# Editing a nanobody against Klebsiella PilZ

The nanobody covers a patch of strands and neighboring loops on the Klebsiella pilus assembly protein PilZ, where aromatic and other nonpolar side chains lie among charged ones.

Target sequence: MQVVQRRRDPRFRLRHEHDFYCRGRHKNGENYLFDIKDISDGGCALMTRTPNLKFLSHNALLKNAVLMLAEYGEITIDLVVKNVIVITLDDANEESESYYQISCQFKFRHLDDQRRIEKILLDLILEAKRKKRI

Starting nanobody: EVQLLESGGGLVQPGGSLRLSCAASGFPFKYYVMSWVRQAPGKGPEWVSAISGDSGFIDYADSVKGRFTISRDNSKNTLYLQMNSLRAEDTAVYYCAKRRWPRSVRPKYRGQGTLVTVSS

Here is the predicted structure of the unmutated complex.
Amino acid sequence: MQVVQRRRDPRFRLRHEHDFYCRGRHKNGENYLFDIKDISDGGCALMTRTPNLKFLSHNALLKNAVLMLAEYGEITIDLVVKNVIVITLDDANEESESYYQISCQFKFRHLDDQRRIEKILLDLILEAKRKKRI
Amino acid sequence: EVQLLESGGGLVQPGGSLRLSCAASGFPFKYYVMSWVRQAPGKGPEWVSAISGDSGFIDYADSVKGRFTISRDNSKNTLYLQMNSLRAEDTAVYYCAKRRWPRSVRPKYRGQGTLVTVSS
């Protein structure tokens, strides 16, 4: 049974201490590893500096992608690529570079995966609120 | 605090082998992508290899592919680089790095390095 995202919840912007990433193997044989910039109940934004990514066209399917979510574990999920844009960071040092942001929708195979992501997001939001209190 | 401590370097003859280790502490090692970077005398740094937390993603620079093997033991918080068929051009200081793409244009965390010299 395929679970379809019906509502868009707020995106949670990940910080450097989270260091979540997505890895997988495309059907063309290419391995990939993308950092996760943000995550919501229905999708995520991924980031990479390696631009040779011809398989990232609109509506491209990344089957069996693995979200590596640190202490929350890992989730295997299908991703549908919706958009790829170039973002340029200004840095006066040797670190001034562009990166690709890849917007993806989740394609849930199981309702349990959707519920698991929802719980993780809630925990992340509550953790962030606790850190902001003085 | 993130701490990375490389070891296992030394002097070896061409064609020889060495195994580098990197002891990690101060972060939950098993969840992070780790990499090896090297810097030969008088040259800029060169990326060597990377491995994901679960070892499900592994990649190598073309110059070392087939000769070097990256691995990790998450129970010991240790990253390894097995270097076989060593050549003079492999002479460099080797650094273990905690990589954070792309929120960090370059990883801020690397160890002191361990020197590998390949010489007759």

All structures here are models, and their binding effects are computed, not measured. Numbering runs sequentially along each chain, and residues belong to the nanobody unless marked as the target's. Each variant is made from the parent, the best design so far.

## Variant 1

Y31 in CDR1 rests against target A70 and E71, G53 in CDR2 makes a backbone hydrogen bond to target Y21, and V105 in CDR3 meets target R49. What follows from Y to M at position 31, G to M at position 53 and V to K at position 105?

Prediction: Computed binding goes down, and the parent stays. The model cannot place the variant reliably, so no contacts explain the loss.

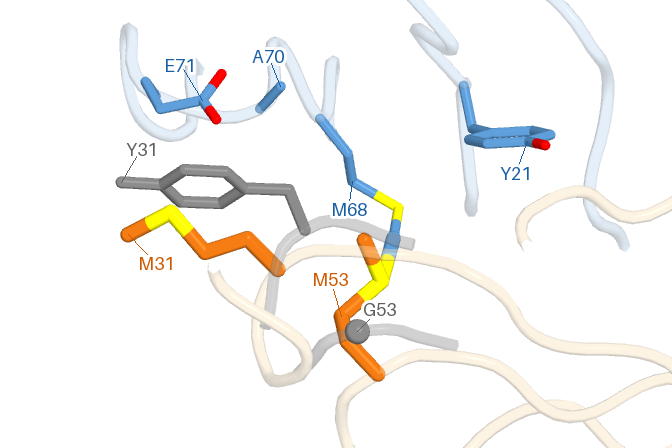
Y to M at position 31 and G to M at position 53 near target Y21, M68, A70 and E71, with old side chains gray, new ones orange and target residues blue. Here and below, any dashes link polar atoms that lie close in one sampled model; some don't hold up in repeat predictions, and the text doesn't count them.

## Variant 2

In CDR3, W101 grazes target D35 and R49, while P102 lies against target D35 and M47. What do W to F at position 101 and P to A at position 102 do?

Prediction: The ranking is about unchanged, and neither edit is kept. F101 makes a backbone hydrogen bond to target D35 and meets target M47, A102 has no lasting contact, and K98 gains a salt bridge to target D19. Gains and losses may cancel.

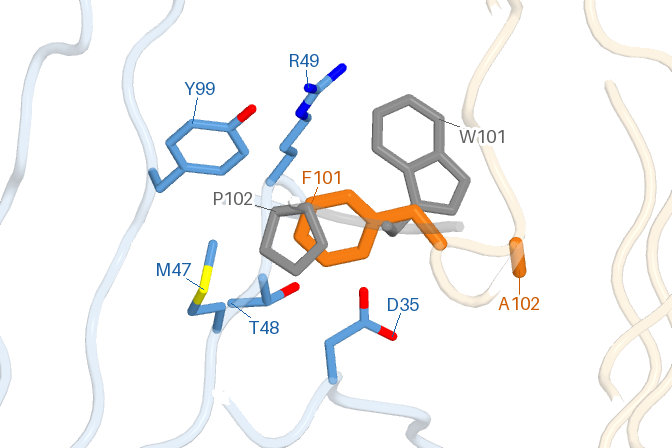
W to F at position 101 and P to A at position 102, near target D35, M47 and R49.

## Variant 3

F57 in CDR2 nestles among target R23, N31, Y32 and L33. W101 brushes target D35 and R49, and R106 in CDR3 brushes target E94. How do F to I at position 57, W to Y at position 101 and R to Y at position 106 fare?

Prediction: The variant ranks far lower and is dropped. Its placement is uncertain, though losing the well-surrounded F57 ring may contribute.

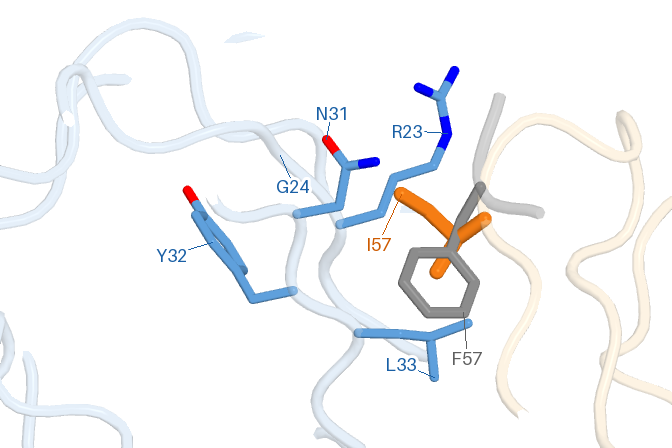
F to I at position 57, near target R23, N31, Y32 and L33.

## Variant 4

Y31 touches target A70 and E71, R100 in CDR3 lies against target H16, and R106 grazes target E94. What comes of Y to R at position 31, R to D at position 100 and R to K at position 106?

Prediction: The edits are predicted to weaken binding greatly and are discarded. No dependable complex emerges. Reversing the charge at position 100 may suit this acid-rich site poorly.

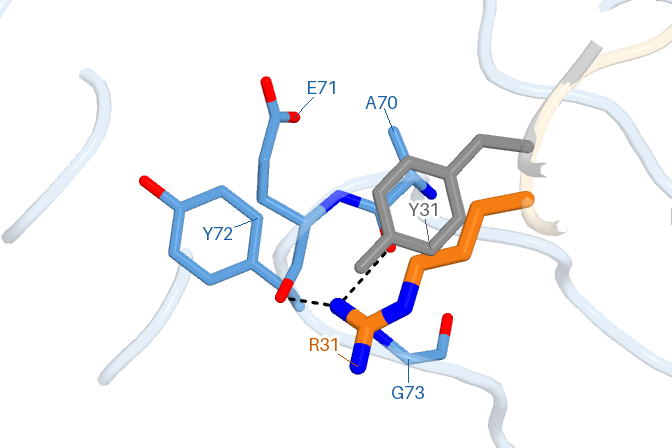
Y to R at position 31, near target A70 and E71.

## Variant 5

Y31 leans on target A70 and E71, whereas R103 in CDR3 has no consistent partner. What happens with Y to M at position 31 and R to V at position 103?

Prediction: A weaker binder is expected, so the parent remains. The binding geometry is unresolved. Both variants carrying M31 rank lower, which suggests, without proving, that the ring matters.

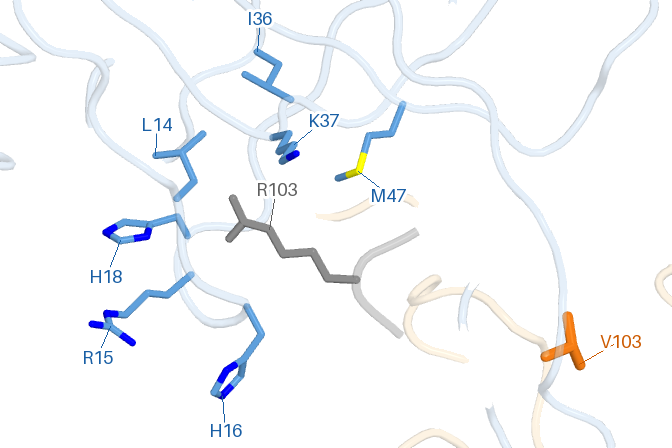
R to V at position 103, overlaid on the parent's pose, with target R15, H16 and M47.

## Variant 6

Y31 contacts target A70 and E71, W101 skims target D35 and R49, and R103 holds nothing steadily. What is the effect of Y to K at position 31, W to H at position 101 and R to W at position 103?

Prediction: Computed binding goes down sharply, and nothing is kept. Position 31 again loses its ring, but without a trustworthy complex the cause stays open.

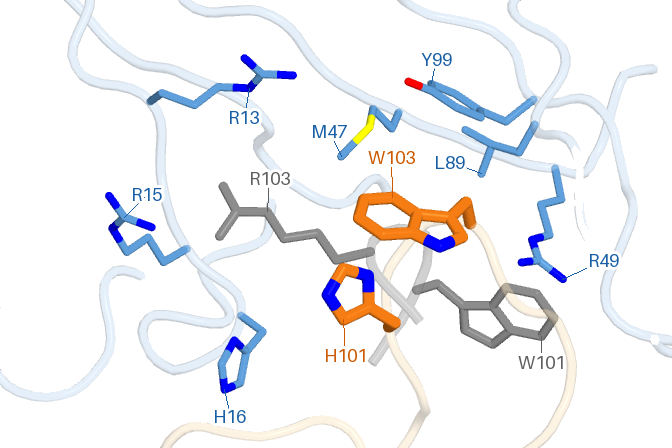
W to H at position 101 and R to W at position 103, overlaid on the parent's pose, with target H16, M47, R49 and Y99.

## Variant 7

Y31 sits against target A70 and E71, and R106 only just reaches target E94. How do Y to F at position 31 and R to E at position 106 compare with the parent?

Prediction: Computed binding holds about level, and the parent stays. F31 keeps both contacts, while E106 finds no stable partner. The tyrosine hydroxyl and the positive charge at position 106 both appear dispensable.

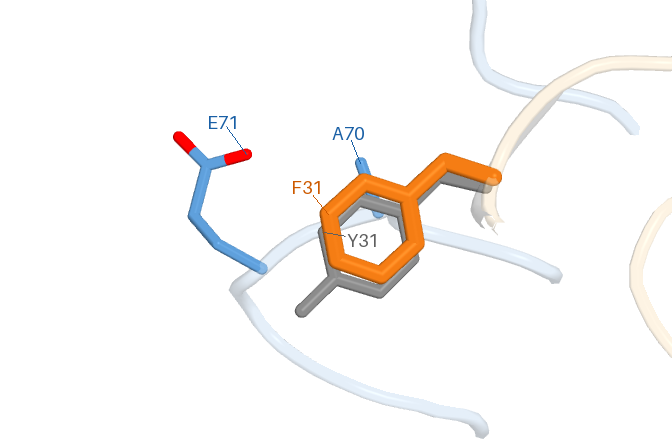
Y to F at position 31, beside target A70 and E71.

## Variant 8

G53 makes its backbone hydrogen bond to target Y21, and R106 lightly touches target E94. What results from G to L at position 53 and R to H at position 106?

Prediction: This pair is predicted to diminish binding greatly and is dropped. The model settles on no clear arrangement. Since position 106 tolerates glutamate, crowding where the small glycine sat is the likelier cause.

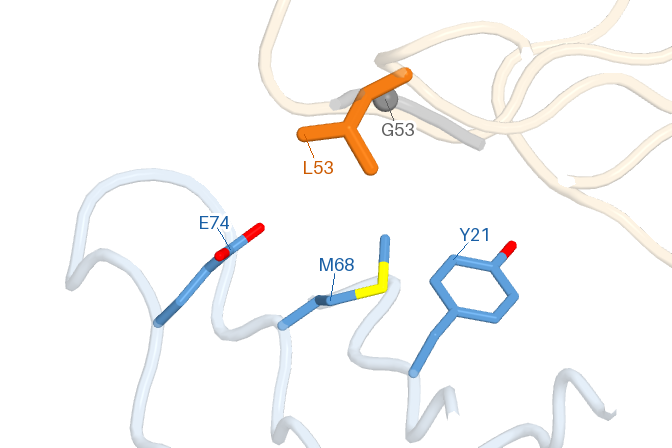
G to L at position 53, near target Y21, M68 and E74.

## Variant 9

In CDR3, R99 grazes target D19 and R100 rests on target H16. Where do R to N at position 99 and R to H at position 100 leave the design?

Prediction: It ranks lower, and the parent is retained. No reliable placement is found, but removing two positive charges may reduce attraction to the target's acidic residues.

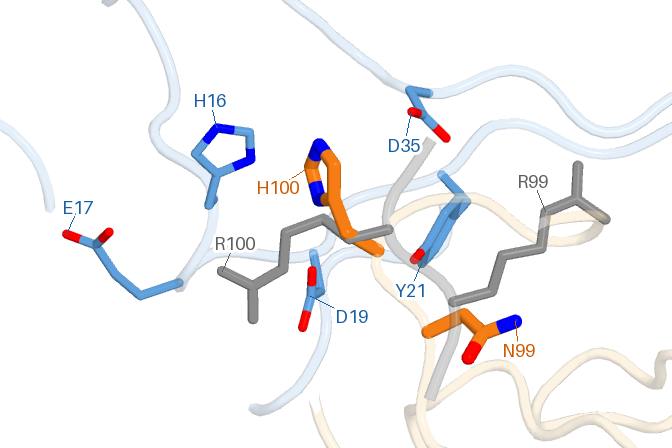
R to N at position 99 and R to H at position 100, near target H16, D19 and D35.

## Variant 10

The nanobody's Y32, in CDR1, lies against target D19, and P102 against target D35 and M47. What do Y to A at position 32 and P to A at position 102 bring?

Prediction: Computed binding goes up sharply, and this becomes the parent. A32 only brushes target D19, and A102 target D35. W101 now settles against target D35, while D54 loses its packing on target R23 but keeps their salt bridge. Smaller side chains may let the loops seat better, though the contacts hardly explain so large a gain.

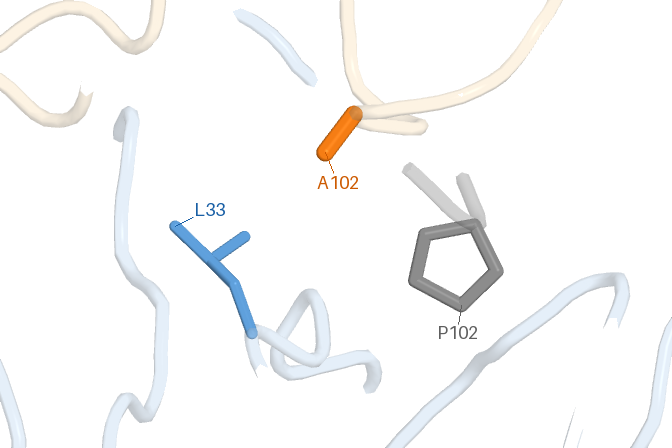
P to A at position 102, with the old binder overlaid on the new pose and target L33 shown.

## Variant 11

F57 touches target R23, N31, Y32 and L33, R100 meets target H16, and R103 lacks a regular contact. What follows from F to L at position 57, R to P at position 100 and R to S at position 103?

Prediction: The variant is expected to be a much weaker binder and is set aside. The nanobody shifts: L57 reaches only target N31 and L33, P100 meets target D35, S103 skims target T48 to T50, and D54 leaves target M68. New hydrogen bonds, from K98 to the target H16 backbone and from S104 to target E97, apparently cannot offset the thinner CDR2 packing.

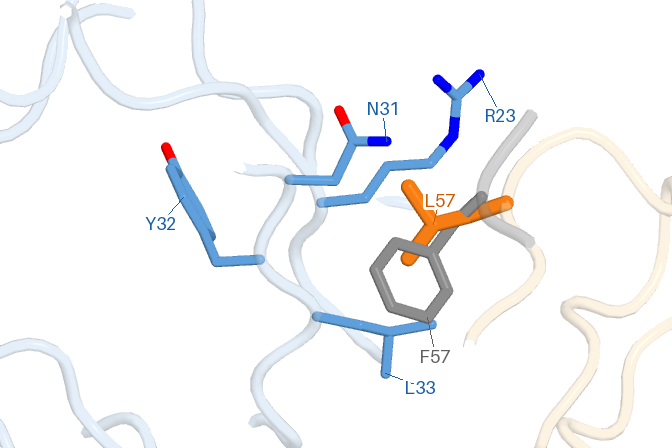
F to L at position 57, near target R23, N31, Y32 and L33.

## Variant 12

In CDR2, S52 touches target Y21, while D54 pairs with target R23, contacts target M68 and sits near the like-charged target E74. S104 in CDR3 grazes target R49. How do S to R at position 52, D to N at position 54 and S to G at position 104 fare?

Prediction: They rank far lower and are not kept. The complex is poorly defined. Asparagine would ease repulsion but forfeit the salt bridge, and arginine may crowd target Y21.

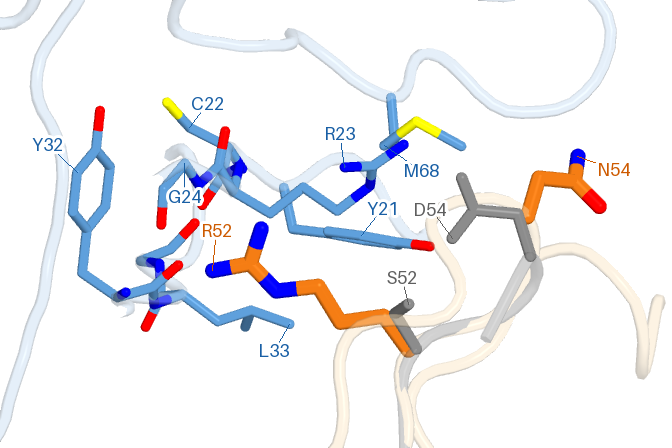
S to R at position 52 and D to N at position 54, overlaid on the parent's pose, with target Y21, R23 and M68.

## Variant 13

Y31 meets target A70 and E71, F57 contacts target R23 and N31 to L33, and K98 in CDR3 forms a salt bridge with target D19. What comes of Y to V at position 31, F to L at position 57 and K to R at position 98?

Prediction: Binding is predicted to weaken greatly, so the parent stands. The model offers no firm placement. Losing two contacting aromatic rings is a plausible cause, but the edit at position 98 may also matter.

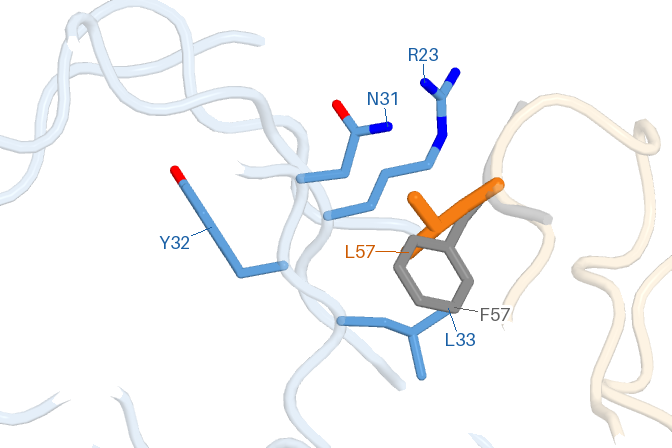
F to L at position 57, beside target R23, N31, Y32 and L33.

## Variant 14

G56 in CDR2 brushes target R23, W101 lies on target D35 and M47, and R106 now has no steady partner. What happens with G to V at position 56, W to F at position 101 and R to Y at position 106?

Prediction: The edits are predicted to boost binding, and all carry forward. V56 takes over from F57 against target R23. F101 makes a backbone hydrogen bond to target D35 and fits against target M47, L89 and Y99, while Y106 lies along target E95 and E97. Broader packing probably helps, though no single edit can be credited.

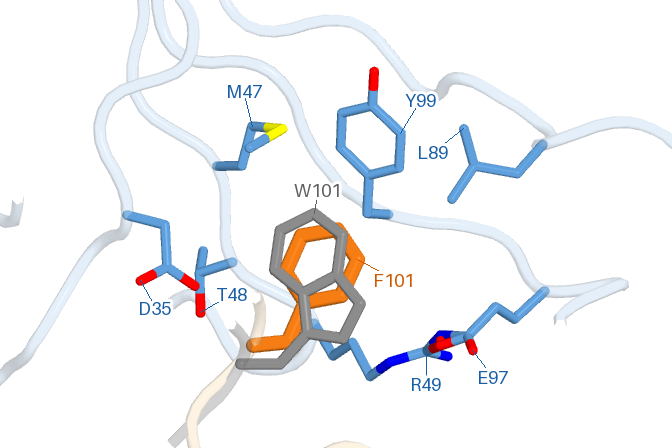
W to F at position 101, among target D35, M47, L89 and Y99.

## Variant 15

S52 touches target Y21, G53 makes a backbone hydrogen bond to it, and R100 now sits near the like-charged target R13. What is the effect of S to I at position 52, G to W at position 53 and R to W at position 100?

Prediction: Computed binding goes down steeply, and the parent stays. The nanobody moves, putting I52 on target L33 and M68, W53 on target M68 and E74, and W100 on target H16. The hydrogen bond to target Y21 disappears, and target R23 loses both the D54 salt bridge and V56. Added bulk probably pushes CDR2 out of place.

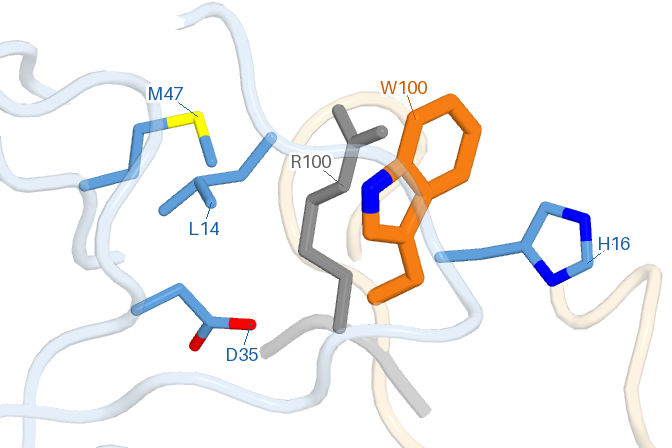
R to W at position 100, near target L14, H16, D35 and M47.

## Variant 16

In the current parent, R103 rests on target T50, while R99 and V105 make no lasting contact. What results from R to T at position 99, R to G at position 103 and V to P at position 105?

Prediction: A stronger binder is expected, and the edits are kept. T99 makes a backbone hydrogen bond to target H16, G103 grazes target R49, and P105 skims target R49 and E97. R100 gains a salt bridge to target E97, F101 settles against target D35, and K98 trades its hydrogen bond to target H16 for packing. Together the edits may reshape CDR3 so that neighboring residues engage better.

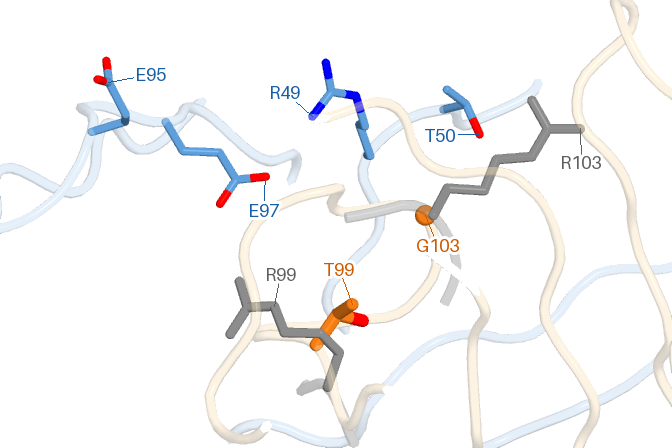
R to T at position 99 and R to G at position 103, with target R49, T50, E95 and E97.

## The resulting design

Variant 16 is the best overall, combining the edits of variants 10, 14 and 16. It ranks far higher than the start, and its interface is modelled with confidence.

Final sequence: EVQLLESGGGLVQPGGSLRLSCAASGFPFKYAVMSWVRQAPGKGPEWVSAISGDSVFIDYADSVKGRFTISRDNSKNTLYLQMNSLRAEDTAVYYCAKTRFAGSPYPKYRGQGTLVTVSS

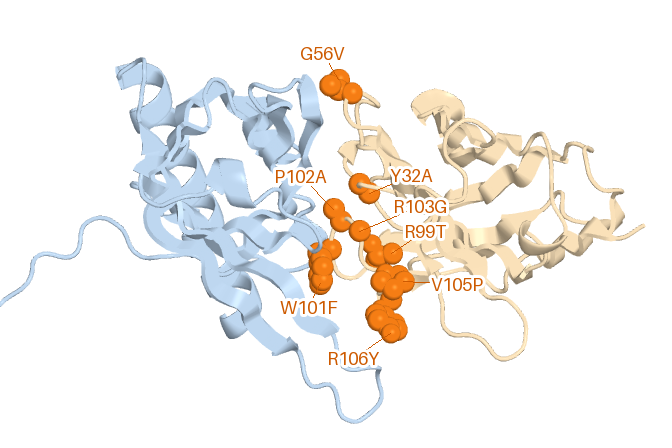
The whole final complex, with the target pale blue, the binder pale orange and side chains that differ from the start as orange spheres.

## What PilZ wants from a binder

In CDR1 and CDR2, the predictions favor aromatic rings at position 31, against target A70 and E71, and at position 57, against target N31, Y32 and L33. They favor small S52 and G53 beside target Y21, nonpolar V33 on target Y21 and L33, and acidic D54 with nonpolar V56 at target R23. Alanines at position 32 and at CDR3 position 102 are favored as a pair.

In CDR3, the favored arrangement puts the F101 ring against target D35, M47, R49, E97 and Y99, with a backbone hydrogen bond from A102 to target D35. Positive side chains meet acids: K98 with target D19, and R100 with target E94 and E97. Polar S104 and aromatic Y106 also engage target E97, while K98, T99, K108 and Y109 surround target H16.

The predictions argue against bulk at positions 52 and 53, losing the rings at 31 and 57, and removing the charges at 54 and 100. Every variant combines edits, so each of these preferences remains an inference.